# Designing a minibinder against a putative pre-16S rRNA nuclease

The target is a putative pre-16S rRNA nuclease from Thermaceae.

Target sequence: MRVGALDVGEARIGLAVGEEGVPLASGRGYLVRKTLEEDVEALLDFVRREGLGKLVVGLPLRTDLKESAQAGKVLPLVEALRARGVEVELWDERFTTKLAQERLKHAPKRLRRDKGKLDELAAVVLLEDYLARGI

Starting binder sequence: QRRKVYIIYLRQNPKSKKKGKKMDFTLSFMKVGGRGSTTKKLKDIKSEKEAIKVAKKVAKEKLKDIKKYKLEVAPFEDDDGLEHFILIIIDKQ

A model of the two together, with the target as the first chain:
């Protein structure tokens, strides 16, 4: 089954794709966020274009209120996608964003400054973590 | 091993933004790292405190032993002025 992943931020949504049973994912760029309705339509197009059976959506989790409020940027989108019939699985991303940043730590400065590329990489790392969950 | 995490998400329904104090919510119960969600409509909620109490009651009903979980509440208001609440339920160990 083909699987997509979303790294949902305030300004952008990083995109990745992969397949169940294969612990490797491929980046698919990012979306610039607009209204909730516009974001949902763009993501439905992503699901259809890539033939995805599921979306894995990163959820920033912490025990304090600051990181809990960040979940508020994600959950309305997840609810809307599920209401449109998309299979969504939430995934704990507390460590995957840091891992994405570590992968870019020694990269050329232009890549480290490319916020869209960082978002895309975060989605790749998130999806690879998810795909490795049973190993 | 990853800790078990559950979410209760409360979203105020737009039509309940009437004059007065009563609010309607949609409650969604979700497992992080699992499939599906269950939803429930809450009517005639009189305050934020009441909404949170109902959400905590749902958590107790859905989970065997609520004492082994830490509960965090994150309220926020959307751009339309509607109230949202996120209860994050995390296994202590």
């Amino acid at each position: 089954m083909r699987v997509g992943a979303l790294d949902v931020g305030e300004a952008r949504i990083g995109l990745a794709v992969g397949e169940e049973g294969v612990p490797l994912a491929s980046g698919r760029g990012y979306l610039v966020r607009k209204t909730l309705e516009e974001d949902v339509e763009a993501l439905l197009d992503f699901v259809r274009r890539e033939g995805l059976g599921k979306l894995v959506v990163g959820l920033p989790l912490r025990t304090d209120l600051k990181e809990s409020a960040q979940a508020g940027k994600v959950l309305p989108l997840v609810e809307a996608l599920r209401a449109r019939g998309v299979e969504v699985e939430l995934w704990d991303e507390r460590f995957t964003t840091k891992l994405a940043q570590e992968r870019l730590k020694h990269a050329p400065k232009r890549l480290r400054r490319d916020k869209g590329k960082l978002d895309e990489l975060a989605a790749v790392v998130l999806l690879e973590d998810y795909l490795a969950r049973g190993i | 091993q990853r800790r078990k995490v559950y979410i209760i998400y409360l979203r105020q329904n737009p039509k309940s933004k009437k004059k007065g104090k009563k609010m309607d919510f949609t409650l969604s119960f979700m497992k992080v790292g699992g499939r599906g969600s269950t939803t429930k409509k809450l009517k005639d909620i009189k305050s934020e405190k009441e909404a949170i109490k109902v959400a905590k009651k749902v958590a107790k009903e859905k989970l065997k032993d609520i004492k082994k979980y830490k509960l965090e509440v994150a309220p926020f208001e959307d751009d339309d002025g509607l109230e949202h609440f996120i209860l994050i339920i995390i296994d202590k160990q």

All structures and binding outcomes here come from computation, not experiment.

## The binder's strand 4 and glycine-rich loop

What does E72L, on binder strand 4, do to binding?

Prediction: The modelled interface deteriorates, so the starting design remains the reference, the best so far and the basis of the next mutant. Leucine meets target T63 just as glutamate did, gaining no hydrophobic partner. Elsewhere, binder I7 loses target L75, which may contribute.

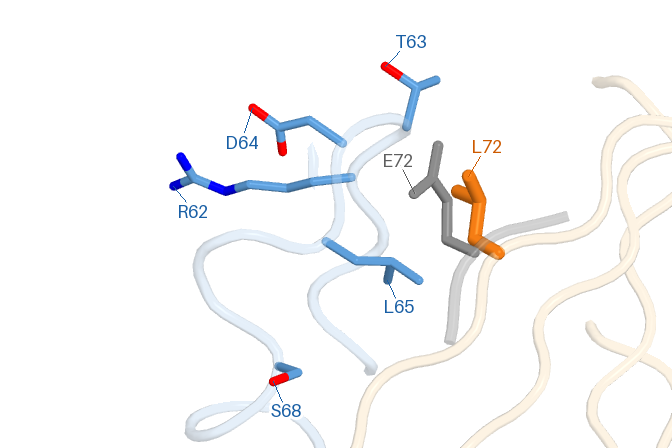
E72L, with the old side chain gray, the new one orange, and target residues including T63 and L65 blue. Dashes in these pictures mark polar contacts in a single prediction; only those that persist from model to model count as bonds in the text.

How do K70T and F76T, both on strand 4, fare together?

Prediction: The pair underperforms in silico. Binder position 70 has no lasting partner either way, while position 76 stays against target G72. Threonine probably covers that exposed helix surface less fully than an aromatic ring, but the replacements cannot be judged separately.

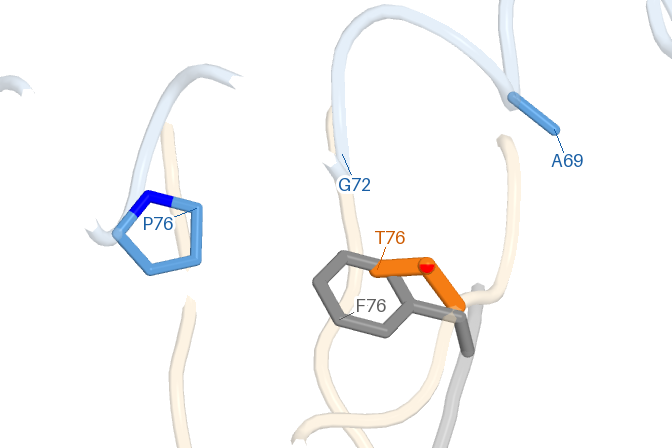
F76T beside target A69, G72 and P76.

What follows when G34K puts a lysine in the glycine-rich loop?

Prediction: Affinity is expected to fall. Glycine grazed target E89, and lysine only brushes R82, V88 and E89, forming no salt bridge. Binder M30 gains target L75, so the contacts leave the loss unexplained.

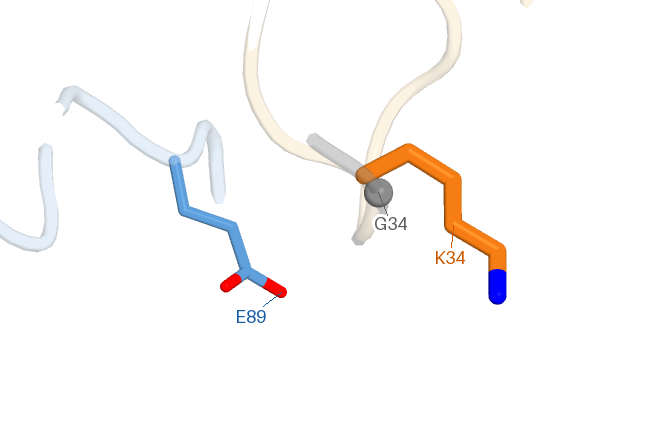
G34K with target E89.

And if the same position takes an aromatic ring, G34Y?

Prediction: This is also a predicted loss. Tyrosine skims target R82, V88, E89 and L90 without settling, while binder R11 no longer lies closely against target E79.

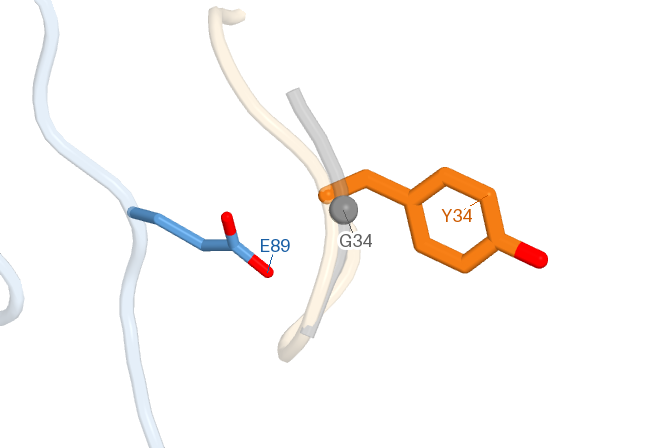
G34Y near target E89.

## Binder strand 5 and the interface rim

Does L82N, on binder strand 5, make a difference?

Prediction: Modelled binding is about the same, and the reference stays. Neither side chain keeps contact with the target, which probably explains why polarity matters little here.

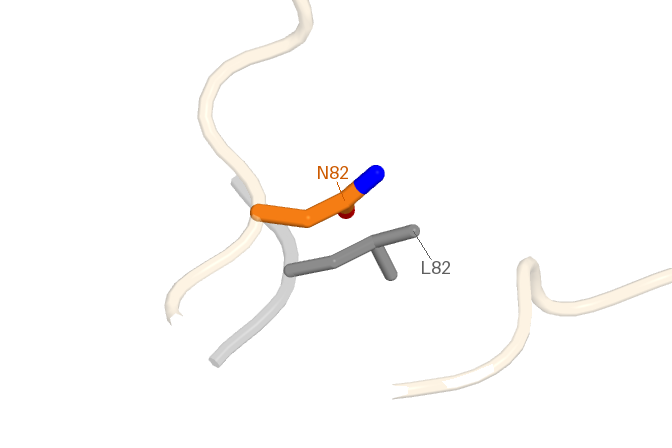
L82N, with no target residue close enough to draw.

What comes of giving a loop glycine a side chain with G33H?

Prediction: The mutant matches the reference in silico and is not kept. The backbone hydrogen bond to target L90, which needs no particular side chain, survives. Histidine adds contact with target W91 and D92, and binder S37 reaches target R82, without evident benefit.

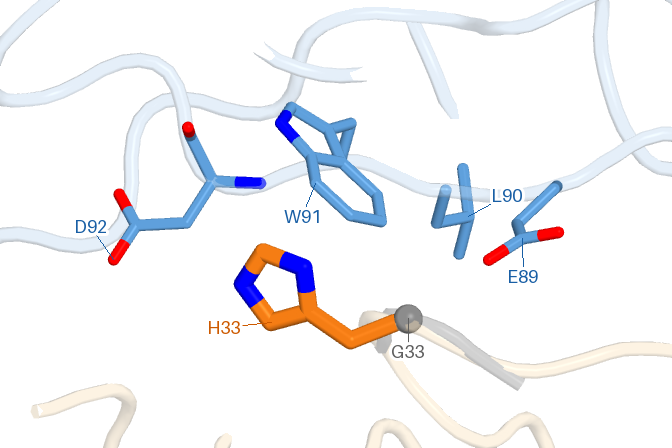
G33H alongside target E89, L90, W91 and D92.

How does G36Y in the loop combine with E72N on strand 4?

Prediction: Expected affinity hardly moves, and neither is retained. Position 36 gives up its faint contact with target R82. Position 72 trades target T63 for L65, which binder I88 also reaches. The individual effects could be small or could cancel.

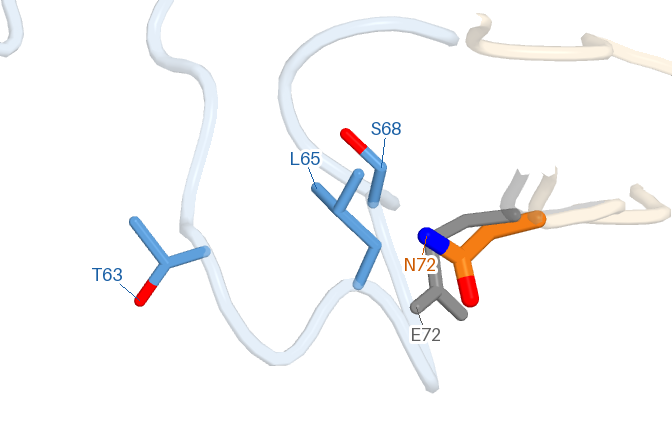
E72N among target T63, L65 and S68.

What happens when I90E places a charge on strand 5?

Prediction: The modelled interface improves, and this mutant becomes the reference. Isoleucine merely grazed target T63, whereas glutamate forms a salt bridge with target R94. Binder R3 no longer sits near that like-charged arginine, and binder I88 gains target L65. Better charge matching is the likely reason.

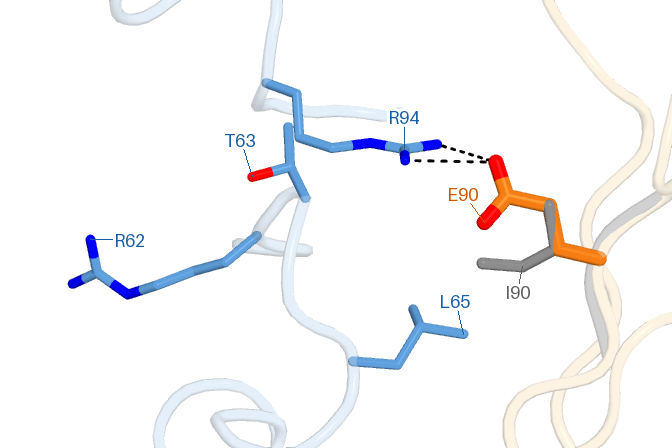
I90E with target R62, T63, L65 and R94.

## Around target E79, E89 and L65

What is the effect of Y9R, on binder strand 1?

Prediction: It is predicted to impair binding severely. Tyrosine lay across target L75, P76 and E79. Arginine keeps P76 and pairs with E79, but loses L75, while binder R11 loses its own salt bridge to E79. The mutant apparently sacrifices hydrophobic cover just to relocate a charge pair.

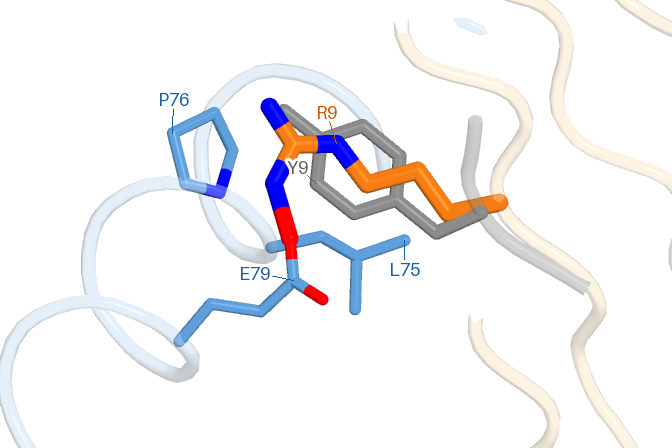
Y9R facing target L75, P76 and E79.

How does the loop replacement G34Y behave with I90E present?

Prediction: This time it performs level with the reference in silico, and is not adopted. Tyrosine again only skims the target, while binder M30 gains target L75 and binder F76 gains target P76. A replacement's effect can evidently depend on its background.

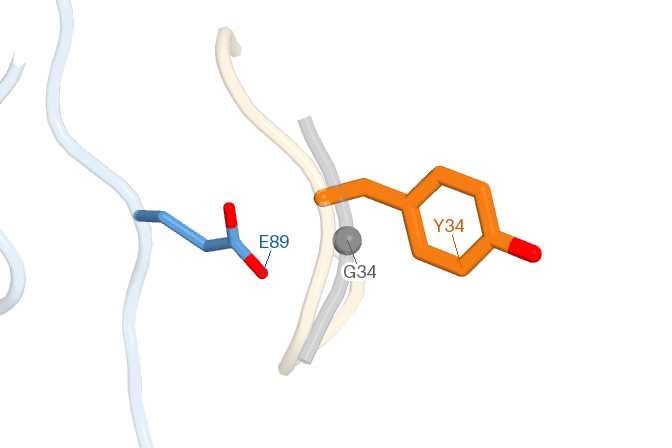
G34Y and target E89.

What about E72V, a short, branched side chain on strand 4?

Prediction: It is expected to enhance affinity, and joins I90E in the reference. Glutamate in this background already touched target L65. Valine keeps L65 and adds K66, and binder E90 also reaches L65. A compact hydrophobic group plausibly suits that leucine. The earlier E72L differed in both shape and setting, facing target T63.

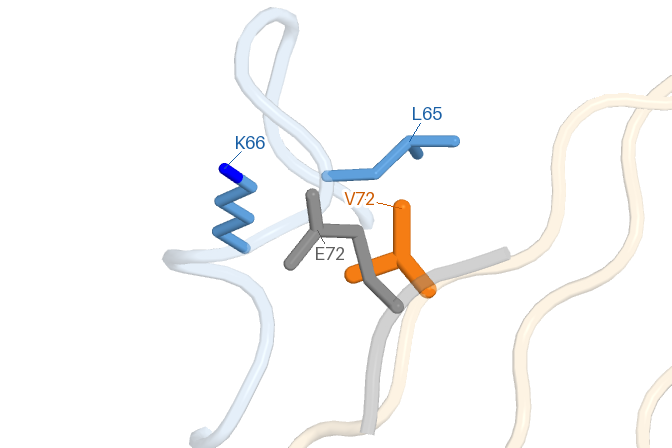
E72V next to target L65 and K66.

## Across the binder's strands

Does lengthening a strand 1 side chain with V5L matter?

Prediction: Computed binding is essentially unchanged, so valine stays. It only brushed target L61, D92 and R94, and leucine sits more firmly against L61 and D92. Closer contact alone seems insufficient here.

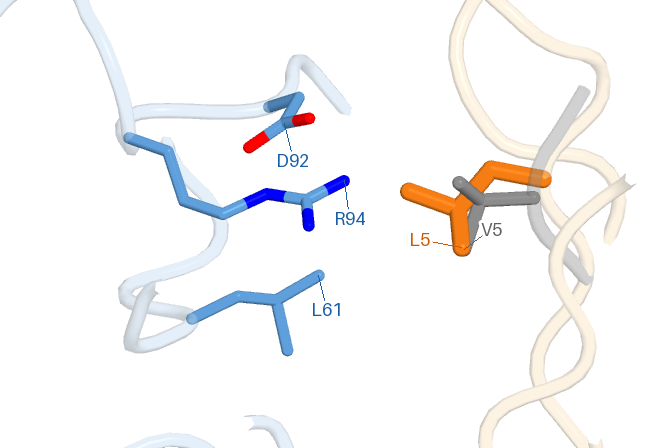
V5L near target L61, D92 and R94.

How does M30E, an acid on binder strand 2, fare?

Prediction: There is no clear predicted gain or loss, and the reference stands. Glutamate preserves methionine's contact with target L90 and adds a salt bridge to target R82. Binder S28 loses its hydrogen bond to target E79, perhaps offsetting that.

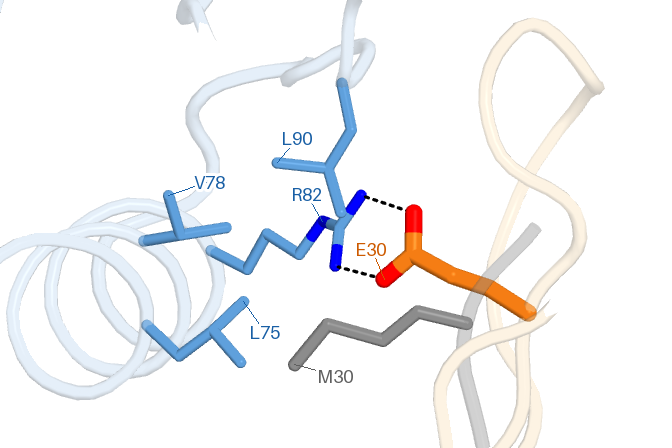
M30E with target L75, V78, R82 and L90.

What does K70W do on strand 4?

Prediction: It is expected to reduce affinity. In the current reference, lysine rests against target L65, whereas tryptophan finds no stable partner, although binder V5 gains target L61. A slender, flexible chain may reach this target loop more easily than a rigid ring.

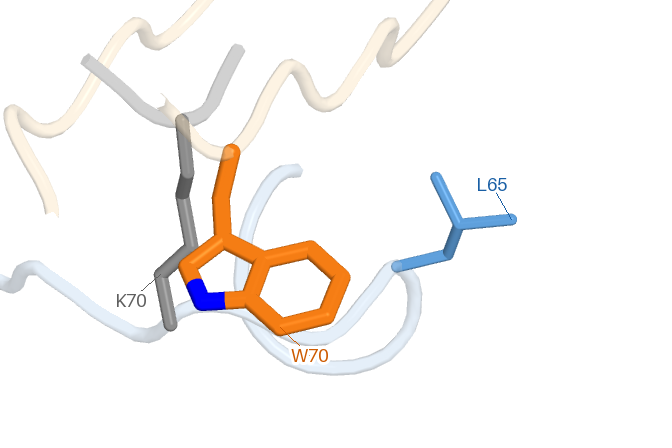
K70W beside target L65.

Further along that strand, what is the result of A74Q?

Prediction: The modelled interface holds steady, and alanine remains. Light contacts with target K66, S68 and A69 give way to a firmer one with S68, while binder E90 loses target L65. The exchange appears roughly even.

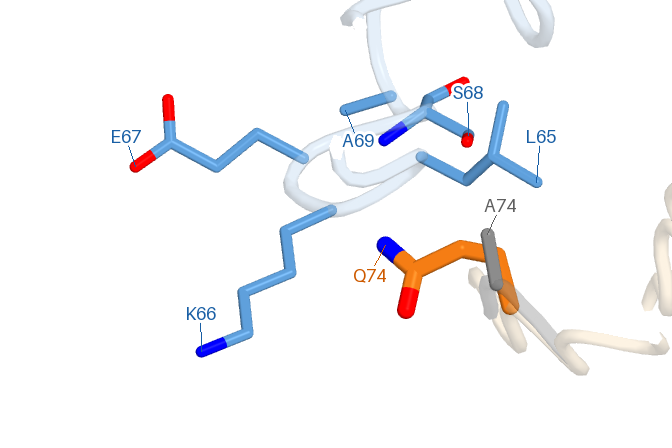
A74Q with target residues L65 through A69.

What if T26V on strand 2 accompanies V72R on strand 4?

Prediction: The mutant underperforms in silico. Position 26 scarcely reaches target E79 either way. Arginine leaves target L65 and K66 for T63 and a hydrogen bond to the R62 backbone, bringing its positive charge near target R94. Binder I88 and E90 also lose L65. Repulsion and lost packing are plausible causes, though T26V may contribute.

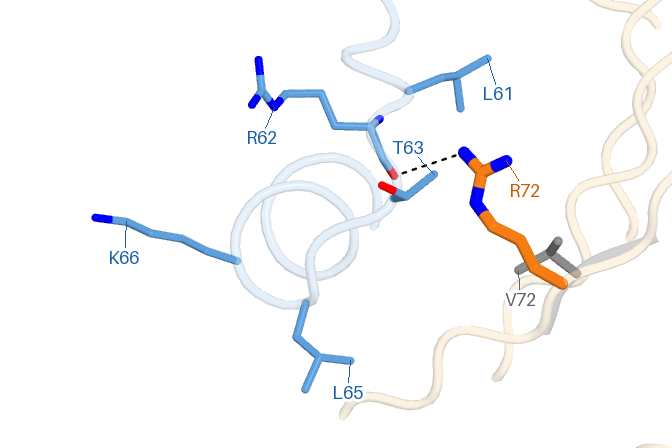
V72R among target L61, R62, T63, L65 and K66.

## Around target R82, L75 and R94

How does the binder's loop respond to S37W?

Prediction: Expected affinity is much the same, so serine is retained. Tryptophan extends the contact from target R82 to V78 and E79. Binder K70 gains a hydrogen bond to the target D64 backbone, but binder S28 loses its bond to E79, possibly balancing the additions.

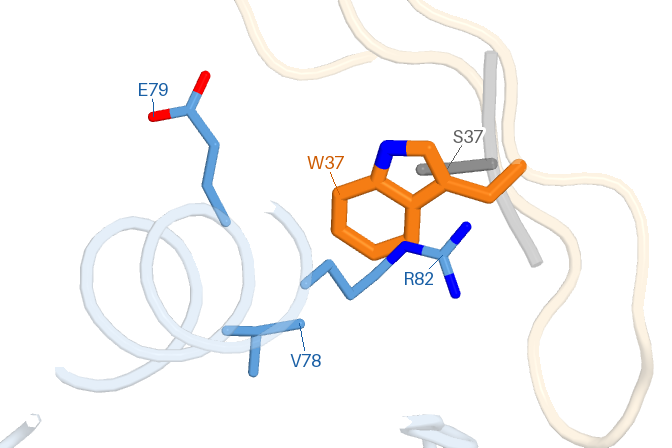
S37W against target V78, E79 and R82.

What comes of shortening side chains on strands 1 and 5 with I7V and E90D?

Prediction: The modelled interface deteriorates sharply. Valine keeps target L75 but loses L59, and aspartate keeps the salt bridge to target R94 but loses L65. Binder I88 also loses L65, binder S28 loses its bond to target E79, and binder R3 again approaches R94. Reach seems to matter even when chemistry is conserved, though neither replacement can be blamed alone.

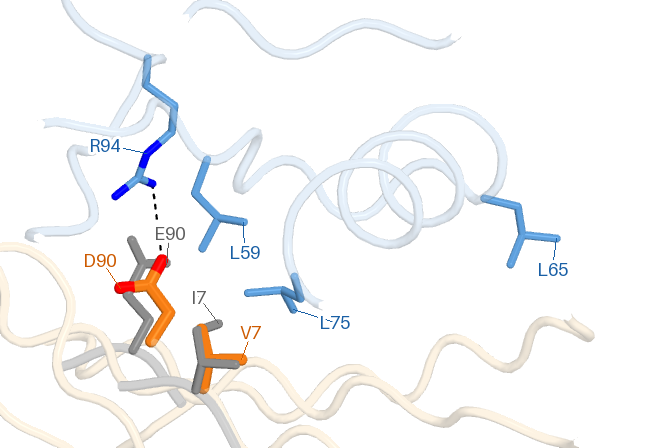
I7V and E90D with target L59, L65, L75 and R94.

How does R3P, in the binder's N-terminal loop, fare with M30E on strand 2?

Prediction: The pair gives a large predicted gain, and both enter the reference. Arginine had no lasting partner, whereas proline rests its nonpolar ring against target F95. Glutamate again pairs with target R82 and keeps L90, while binder S28 loses its bond to target E79. Binder A74 gains target S68, and binder F76 gains target A69 and K73. Since M30E alone was neutral on the same reference, R3P appears decisive, either alone or in cooperation with it.

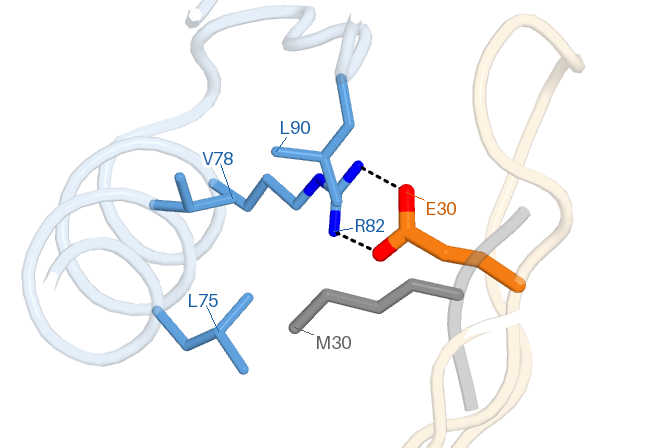
M30E beside target L75, V78, R82 and L90.

## What this target wants from a binder

The best design carries R3P, M30E, E72V and I90E, and far outperforms the start in silico, with a confidently modelled interface.

Final binder sequence: QRPKVYIIYLRQNPKSKKKGKKMDFTLSFEKVGGRGSTTKKLKDIKSEKEAIKVAKKVAKEKLKDIKKYKLVVAPFEDDDGLEHFILIIEDKQ

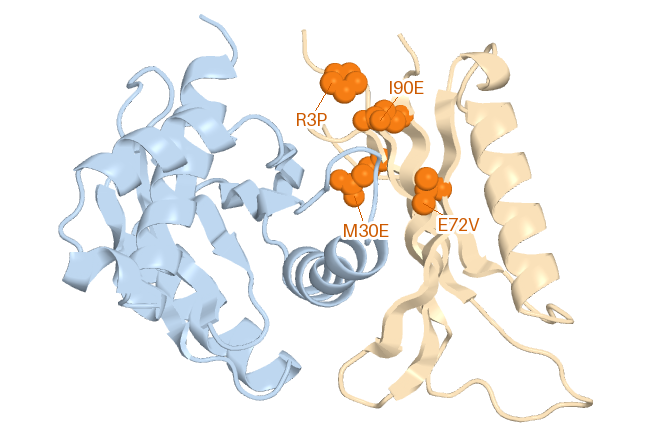
The whole final complex, with the target pale blue, the binder pale orange and side chains that differ from the start as orange spheres.

The predictions favor a hydrophobic centre, with binder I7, I86 and I88 covering target L59, L61, L65 and L75. They also favor keeping the aromatic binder residues Y9 and F76 against the target helix that bears G72, P76 and E79. Alongside, binder V32 covers target L90 through D92, and the backbone of binder G33 hydrogen-bonds to L90.

At the rim, they favor glutamate at binder position 90 opposite target R94, with compact valine at 72 and flexible lysine at 70 around target L65. Proline at binder position 3 suits target F95, at least with glutamate at 30 facing target R82. Binder R2 and R11 retain salt bridges to target D129 and E79, respectively.

The predictions discourage trading binder Y9 for arginine, and adding lysine or tyrosine at 34 brings no benefit. Paired replacements also suggest avoiding positive charge near target R94 and shorter side chains at binder positions 7, 76 and 90. Extra bulk at 5, 33, 37 or 74 adds contacts without improving predicted binding, so weigh each new contact against what changes elsewhere.